Shaping a nanobody against a Kineosporiaceae peroxynitrite isomerase

The starting design is a 125-residue nanobody that rests its CDR2 and CDR3 loops on the strands and adjoining loops of a peroxynitrite isomerase from Kineosporiaceae.

Target sequence: MPLAWLIGRWEGAGVVGYPTIESANFGQEVEFRHDGRPFLHYRSQAWELDGAGNRVRPLASETGFWRPGENGDLEVLLTHPTGYVEIYVGSVEGPRVNLHTDMVARTPTAKEYTAAQRMYGLVESDLMWVMDMAAVGQPMQSHASAQLKRVE

Starting nanobody: QVQLQESGGGLVQPGGSLRLSCAASGFTFKNYGMSWVRQAPGEGREWVSYISFNGSLIYYADSVKGRFTIARDNVKNTLYLLMDSLKSDDTAVYYCARAQHKNWIAIKGFGVGVWGQGTQVTVSS

Computed backbone of the complex, before any changes:
Amino acid sequence: MPLAWLIGRWEGAGVVGYPTIESANFGQEVEFRHDGRPFLHYRSQAWELDGAGNRVRPLASETGFWRPGENGDLEVLLTHPTGYVEIYVGSVEGPRVNLHTDMVARTPTAKEYTAAQRMYGLVESDLMWVMDMAAVGQPMQSHASAQLKRVE
Amino acid sequence: QVQLQESGGGLVQPGGSLRLSCAASGFTFKNYGMSWVRQAPGEGREWVSYISFNGSLIYYADSVKGRFTIARDNVKNTLYLLMDSLKSDDTAVYYCARAQHKNWIAIKGFGVGVWGQGTQVTVSS
Repeated sequence: MPLAWLIGRWEGAGVVGYPTIESANFGQEVEFRHDGRPFLHYRSQAWELDGAGNRVRPLASETGFWRPGENGDLEVLLTHPTGYVEIYVGSVEGPRVNLHTDMVARTPTAKEYTAAQRMYGLVESDLMWVMDMAAVGQPMQSHASAQLKRVE
Repeated sequence: QVQLQESGGGLVQPGGSLRLSCAASGFTFKNYGMSWVRQAPGEGREWVSYISFNGSLIYYADSVKGRFTIARDNVKNTLYLLMDSLKSDDTAVYYCARAQHKNWIAIKGFGVGVWGQGTQVTVSS
């Protein structure tokens, strides 16, 4: 299982922003579960944090499946309460994942969102990730990142 | 021109204290997470501490936790590292480092994009 290093529950914090919104710190919980079938169940929940580190309101959540293929190939299917469904394609090499969107579908009421790129890595036992996004009339550029520690 | 200039290094005895400063210019300092990274002679770079753009997220390497304090002044565009209870194995060149992009965490070498010149800290009895 090339994604075995992801399995478990992770908690931590990150930074989010974009030209159209104020930057904020967020807390995040992430879970990757495996039930013996050739994919991981994935979910993520985030909350905005205040200056003291307290949760003040919910932010993004997403859920889906991470599907490893042959020769380090990787597909990720995600759904979002904000009205998006995404297909990512990319690769896994050791404890490093690179993804880019193959398709973004959106509901009629969802805001414009065209593409994203993500990188995940295990660094000294911490799960780190970054995300770039093209949305709301803006070109692809940095959007969010986090550092998470394994808790299970 | 993005510039990071460290100062405050020097020679100090074990158990002593130093305060490092990093003056930032050429970018909007308050939009970026910042780190301190050190390099001992003959060693690779070791991440020391991180502070988020507004100061609300702070992380330390286990080797310095409880002894070092990171801080930032977004009015003066200055990053600080207060080092207490210094040990001989804290001897290193200390670098100020900025996240590659706003909205990126820059911890443990991950996400760092800009480096300063460094300031030497020597802890010797």

Numbering runs sequentially along each chain. In the binder's CDR2, Phe53, Asn54, Ser56 and Leu57 gather around target Val15 and Asn25. In CDR3, the backbone hydrogen-bonds to target Ser142 and Ser145, hydrophobic side chains cover target Met128 and Val130, and Lys108 forms salt bridges with target Glu124 and Asp126. Every structure and binding outcome here is computed rather than measured. Each variant is made from, and compared with, the best design so far, called the template.

The first swap, p.Leu57Arg, replaces a leucine lying against target Ala13, Gly14 and Asn25. It is expected to weaken the complex greatly. The variant cannot be placed reliably on the target, probably because a long, charged side chain suits this small, largely nonpolar patch poorly.

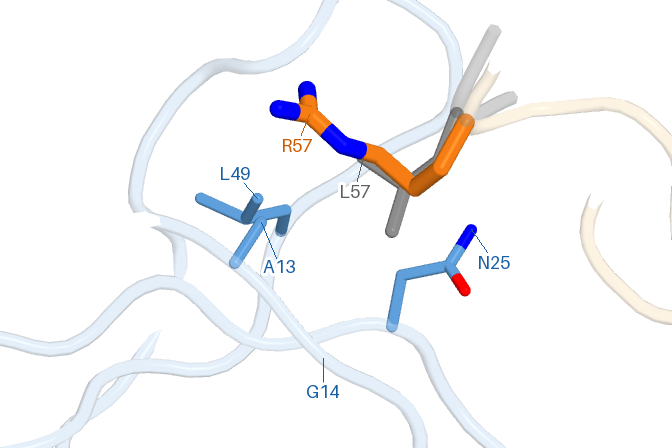
The p.Leu57Arg site, with the old side chain in gray, the new one in orange, and target Ala13, Gly14, Asn25 and Leu49 in blue. Here and below, any dashes link polar atoms that lie close in one sampled model; a bond that most other predictions lack is treated as absent in the text.

In p.Asn103His, the outgoing asparagine touches target Val16, Gly17 and His143 and hydrogen-bonds to Ser23 and the Gly17 backbone, while its main chain pairs with target Ser145. The change helps predicted binding and enters the template. Histidine keeps all of this except the hydrogen bond to Gly17. Its ring may fill the site more fully while still offering Ser23 a polar partner.

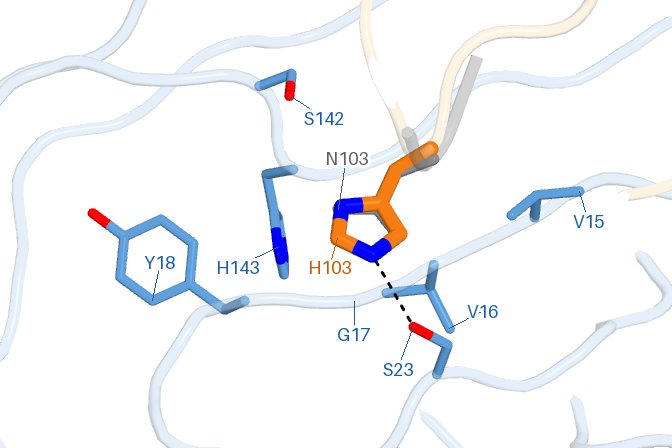
The p.Asn103His swap among target Val16, Gly17, Ser23 and His143.

The p.Phe53Gly variant removes a ring that rests on target Val15, Ser23 and Ala24. The result is a large loss in modelled binding relative to the template. No dependable bound arrangement emerges, which suggests that the ring helps seat CDR2.

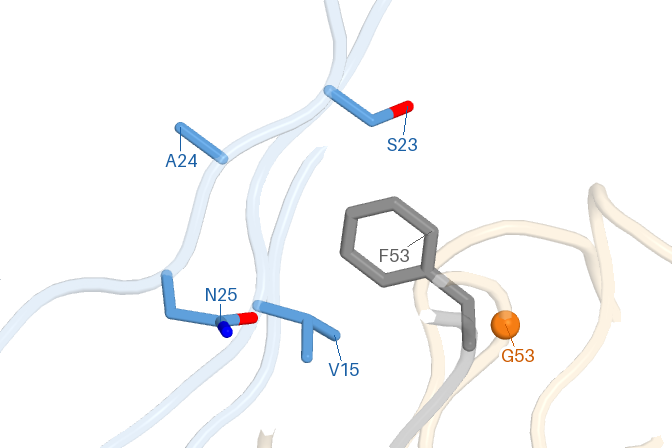
The p.Phe53Gly swap beside target Val15, Ser23, Ala24 and Asn25.

Next, p.Ile105Phe replaces an isoleucine that contacts target Met128, Ser145, Ala146 and Gln147 and bonds to Ser145 through its backbone. The swap is expected to weaken the complex severely. The new contacts are too uncertain to describe, but a rigid aromatic ring may be too bulky where the chains run so close.

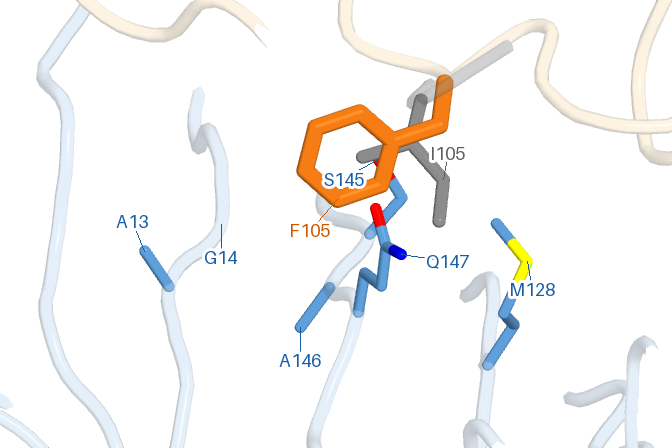
The p.Ile105Phe swap with target Met128, Ser145, Ala146 and Gln147.

One variant combines p.Ser52Glu and p.Phe53Trp. The serine only grazes target Val15 and Asn25, while the phenylalanine covers target Val15, Ser23 and Ala24. Together the changes hurt predicted binding badly, leaving no trustworthy model of the complex. Added charge, added bulk or both could be responsible, and this variant cannot separate them.

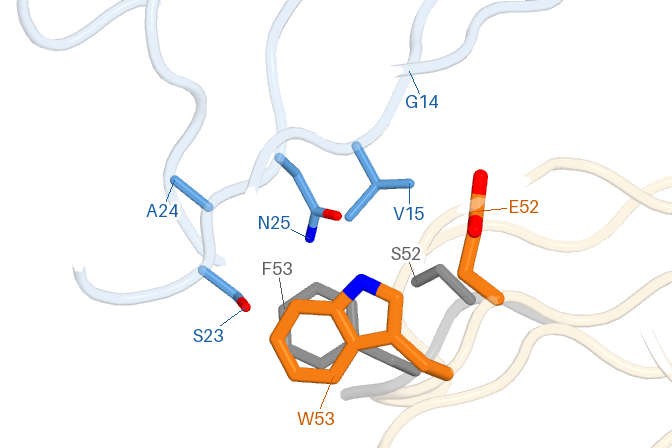
The p.Ser52Glu and p.Phe53Trp swaps near target Val15, Ser23, Ala24 and Asn25.

The p.Trp104Ile swap replaces a tryptophan that leans on target Val130 and, in the current template, hydrogen-bonds to target Asp132. Computed binding shows a loss against the template. Isoleucine still reaches Val130 but has no donor for Asp132, a likely cause of the decline. Elsewhere, binder Tyr59 and Ile105 gain contact with target Gln147 and Gly14, respectively, while binder Lys108 leaves target Met128.

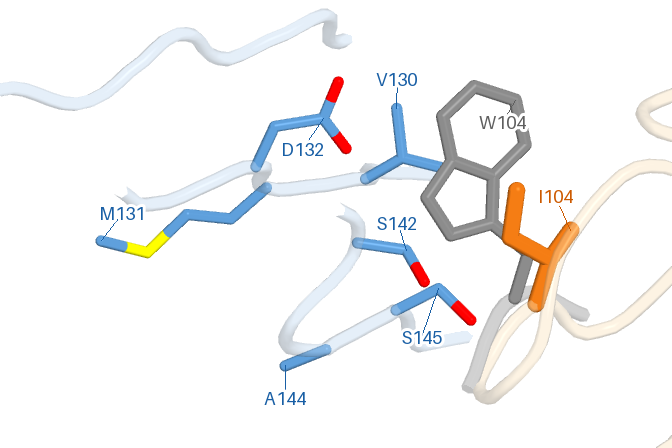
The p.Trp104Ile swap with target Val130, Asp132 and Ser142.

With p.Ile105Tyr, a phenol ring replaces the isoleucine beside target Met128 and the Ser145 to Gln147 stretch. The complex is expected to be much weaker. As with phenylalanine, the binder finds no convincing placement, so the hydroxyl apparently does nothing to offset the ring's bulk.

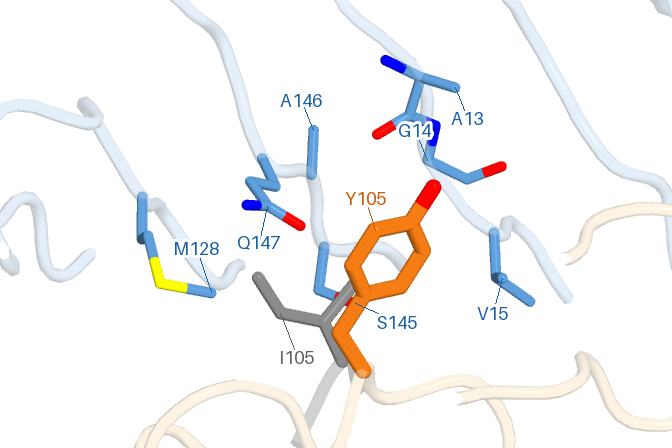
The p.Ile105Tyr swap among target Gly14, Met128, Ser145 and Gln147.

The p.Ile105Leu swap keeps the size of that same isoleucine but moves its branch point. This change hurts predicted binding, though less than the rings do. Leucine retains the contacts with target Ser145 to Gln147 but trades Met128 for Gly14. Binder Ile107 and Lys108 also lose target Met128, and binder Lys102 loses its bond to target Ser142, although binder His103 gains one there. Isoleucine's shape therefore seems to influence how the surrounding loop lies.

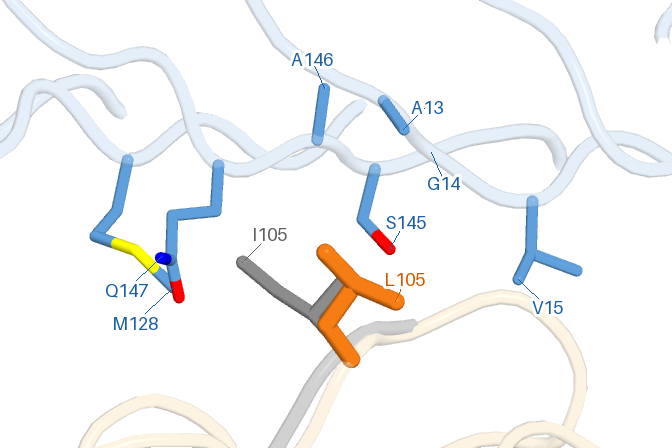
The p.Ile105Leu swap with target Gly14, Met128, Ala146 and Gln147.

In p.Lys102Pro, the original lysine engages the target only through a backbone hydrogen bond to Ser142. The result is a gain in predicted binding, and this variant becomes the template. Proline keeps the same bond, so the contacts do not explain the gain. Its ring restricts backbone rotation and may hold CDR3 nearer its bound shape.

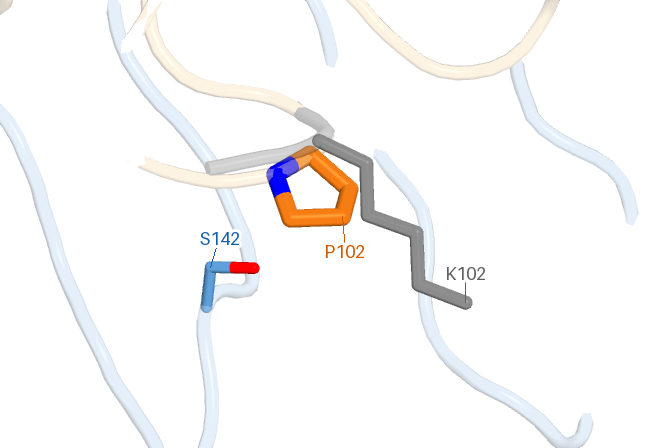
The p.Lys102Pro swap next to target Ser142.

The p.Ser56Gly swap removes a serine that hydrogen-bonds to target Asn25. It is expected to strengthen the complex and is carried forward. Glycine merely brushes Asn25, and binder His103 loses contact with target Val15, so again the contacts offer no explanation. Glycine may let the CDR2 turn adopt a less strained conformation.

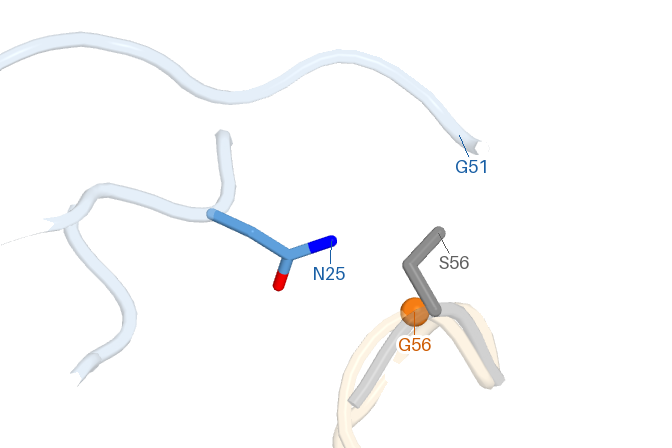
The p.Ser56Gly swap with target Asn25 and Gly51.

Now p.Phe53Trp appears alone, enlarging the ring that sits on target Val15, Ser23 and Ala24. The change sharply reduces modelled binding. Tryptophan keeps Val15 and Ser23 but misses Ala24, and binder Phe110 parts from target Arg96. Since glycine also fares badly, the site seems to favor a side chain of about phenylalanine's size. This swap could account for the earlier paired loss, leaving the effect of p.Ser52Glu unknown.

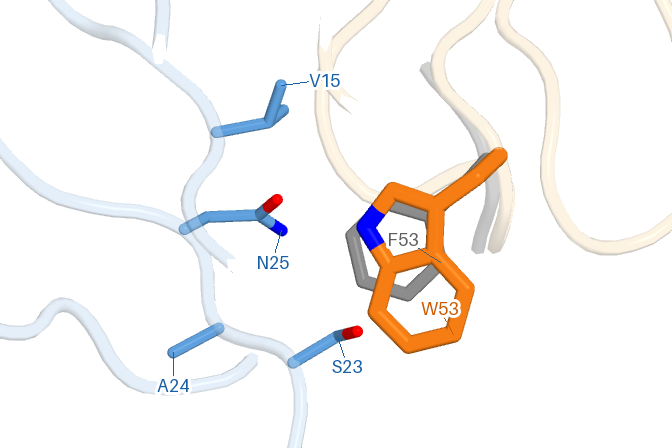
The p.Phe53Trp swap beside target Val15, Ser23, Ala24 and Asn25.

The p.His103Phe variant replaces a histidine that touches target Val16 and Gly17, bonds to Ser23 and pairs its backbone with Ser145. Predicted binding falls far below that of the template. Phenylalanine still meets Val16 and Gly17 but loses the Ser23 bond and the backbone-to-backbone pairing. Among other losses, binder Trp104 no longer bonds to target Asp132. A larger ring without polar atoms probably displaces this part of the loop.

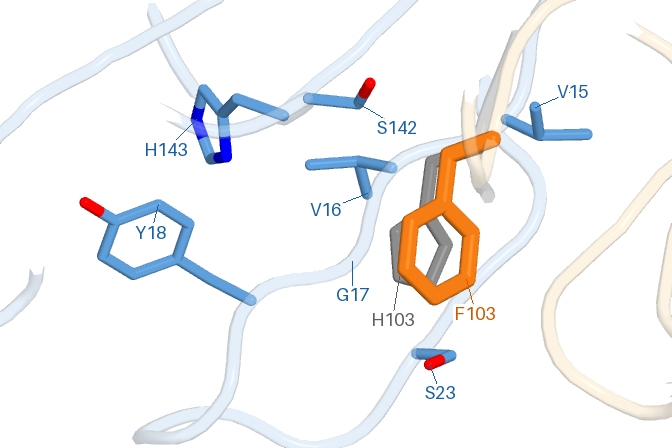
The p.His103Phe swap among target Val16, Gly17, Ser23 and His143.

The p.Ile107Val swap trims one carbon from a side chain resting on target Met128 and Gln147. It is expected to weaken the complex. Valine keeps both partners, but binder Trp104, Lys108 and Phe110 lose their respective links to target Asp132, Met128 and Arg96. The longer isoleucine may help support its neighbors.

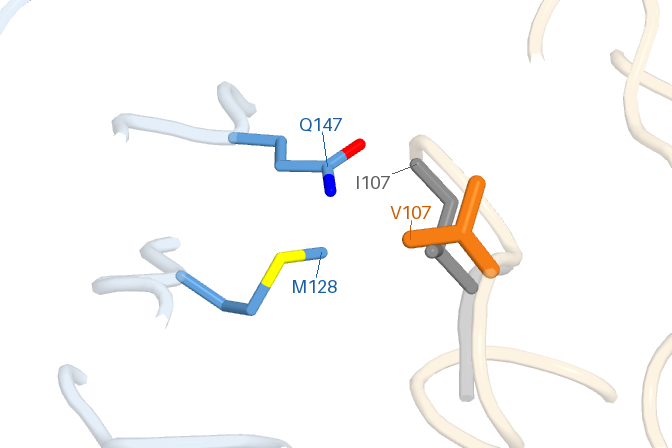
The p.Ile107Val swap with target Met128 and Gln147.

In p.Ile105Trp, the largest side chain takes over from the isoleucine at target Met128 and Ser145 to Gln147. The change hurts computed binding greatly. Tryptophan reaches target Ala13 and Gly14 and no longer nestles against Met128 or Ser145, though its backbone bond survives. Binder Pro102, Ile107 and Lys108 all lose contacts, consistent with a site too tight for aromatic rings.

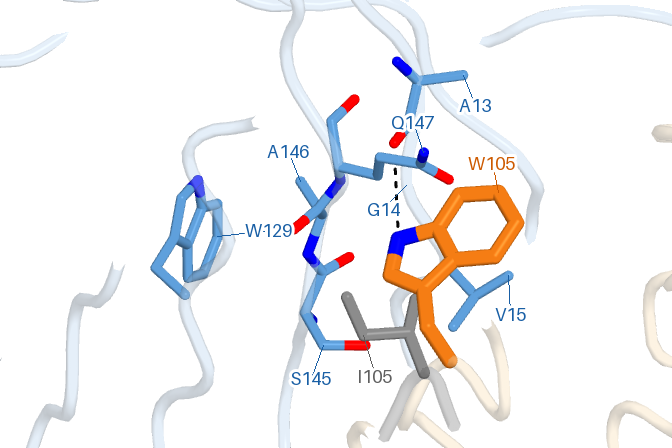
The p.Ile105Trp swap near target Ala13, Gly14, Ala146 and Gln147.

The p.His103Val variant puts a short, branched side chain where histidine meets target Val16, Gly17, Ser23 and Ser145. The outcome is a large predicted loss relative to the template, with no reliable binding geometry. Valine's side chain cannot bond to Ser23, and branching so near the main chain may also disturb the pairing with Ser145.

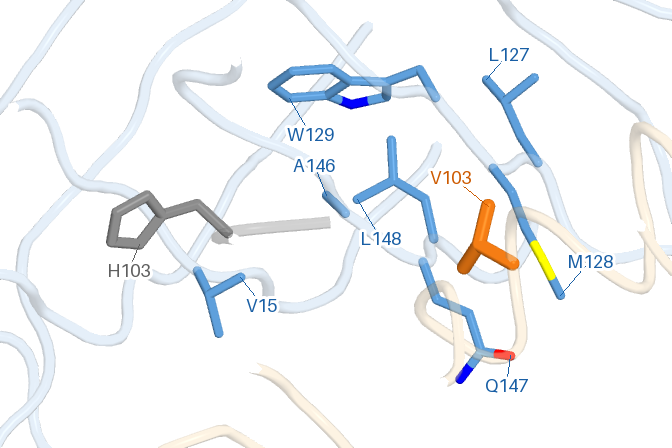
The p.His103Val variant laid onto the earlier design's pose, with target Val15, Met128, Ala146 and Gln147.

The swaps p.Trp104Tyr and p.Gly111Leu come together. The tryptophan touches target Val130 and bonds to Asp132, whereas the glycine has no consistent target contact. The pair is expected to strengthen the complex, and both join the template. Tyrosine keeps Val130 and the Asp132 bond and adds target Ser142, while leucine also reaches Val130. Binder Ser52 gains a bond to target Asn25, although binder Ile105 and Lys108 lose some packing. Fuller burial of Val130 is a plausible reason, but neither swap can be credited alone.

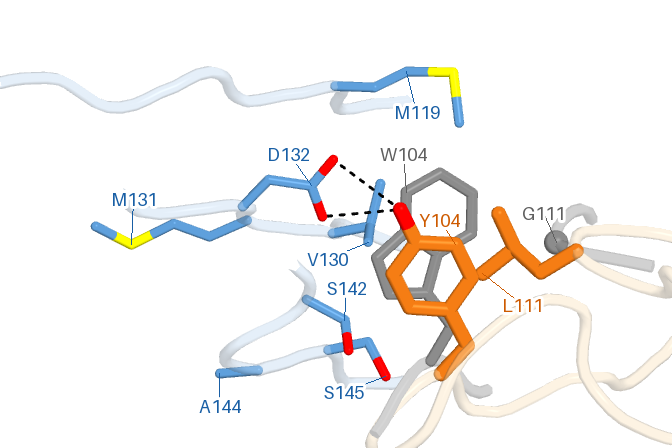
The p.Trp104Tyr and p.Gly111Leu swaps with target Met119, Val130, Asp132 and Ser142.

The p.His103Gly swap removes a side chain that now touches target Val15, Val16, Gly17 and His143 and bonds to Ser23. The change hurts predicted binding. Those contacts vanish, as does the bond from binder Pro102 to target Ser142, but the backbone pairing with target Ser145 holds. That may explain why glycine costs less than phenylalanine or valine, although the templates differ.

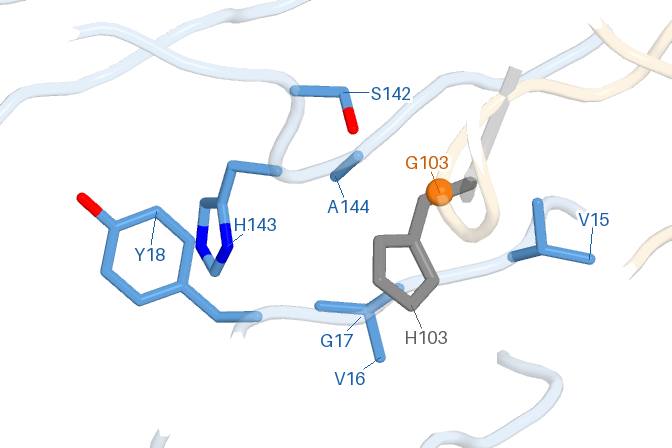
The p.His103Gly swap among target Val15, Val16, Gly17 and His143.

The best design overall carries p.Ser56Gly, p.Lys102Pro, p.Asn103His, p.Trp104Tyr and p.Gly111Leu. It is predicted to bind far better than the starting nanobody, and its interface is modelled with confidence.

Final nanobody: QVQLQESGGGLVQPGGSLRLSCAASGFTFKNYGMSWVRQAPGEGREWVSYISFNGGLIYYADSVKGRFTIARDNVKNTLYLLMDSLKSDDTAVYYCARAQHPHYIAIKGFLVGVWGQGTQVTVSS

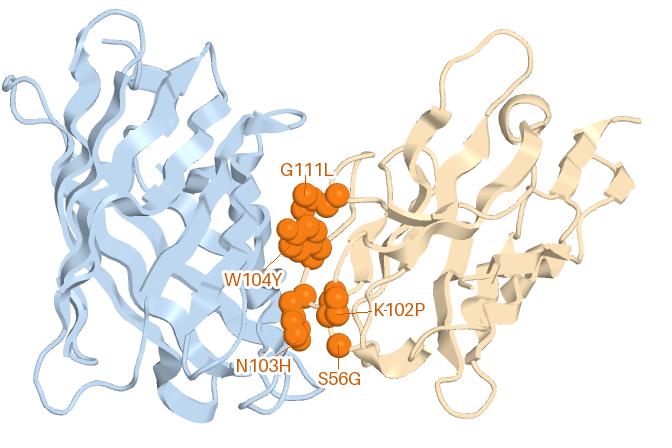
The whole final complex, with the target in pale blue, the binder in pale orange and the side chains that differ from the start as orange spheres.

Against this target, the predictions favor a CDR3 whose backbone bonds to target Ser142 and Ser145, with closely fitted side chains around it. Binder position 103 does best with histidine, which both packs and bonds to target Ser23, and proline is preferred to lysine at 102. Isoleucine is favored at 105 and 107, along the target strand from Ser145 to Gln147. Position 104 appears to need an aromatic residue that can donate a hydrogen bond to target Asp132, and does best as tyrosine paired with leucine at 111, both covering target Val130. Binder Lys108 retains a salt bridge to target Asp126, though no variant tests its worth. In CDR2, the predictions favor phenylalanine at 53, glycine at 56 and leucine at 57, with Ser52 and Asn54 bonding to target Asn25.

The choices to avoid in the binder are aromatic rings at 105, nonpolar side chains or glycine at 103, isoleucine at 104, arginine at 57, and either removing or enlarging the ring at 53. Even leucine at 105 and valine at 107 lower predicted binding, so this surface appears to select for side-chain shape as well as hydrophobicity.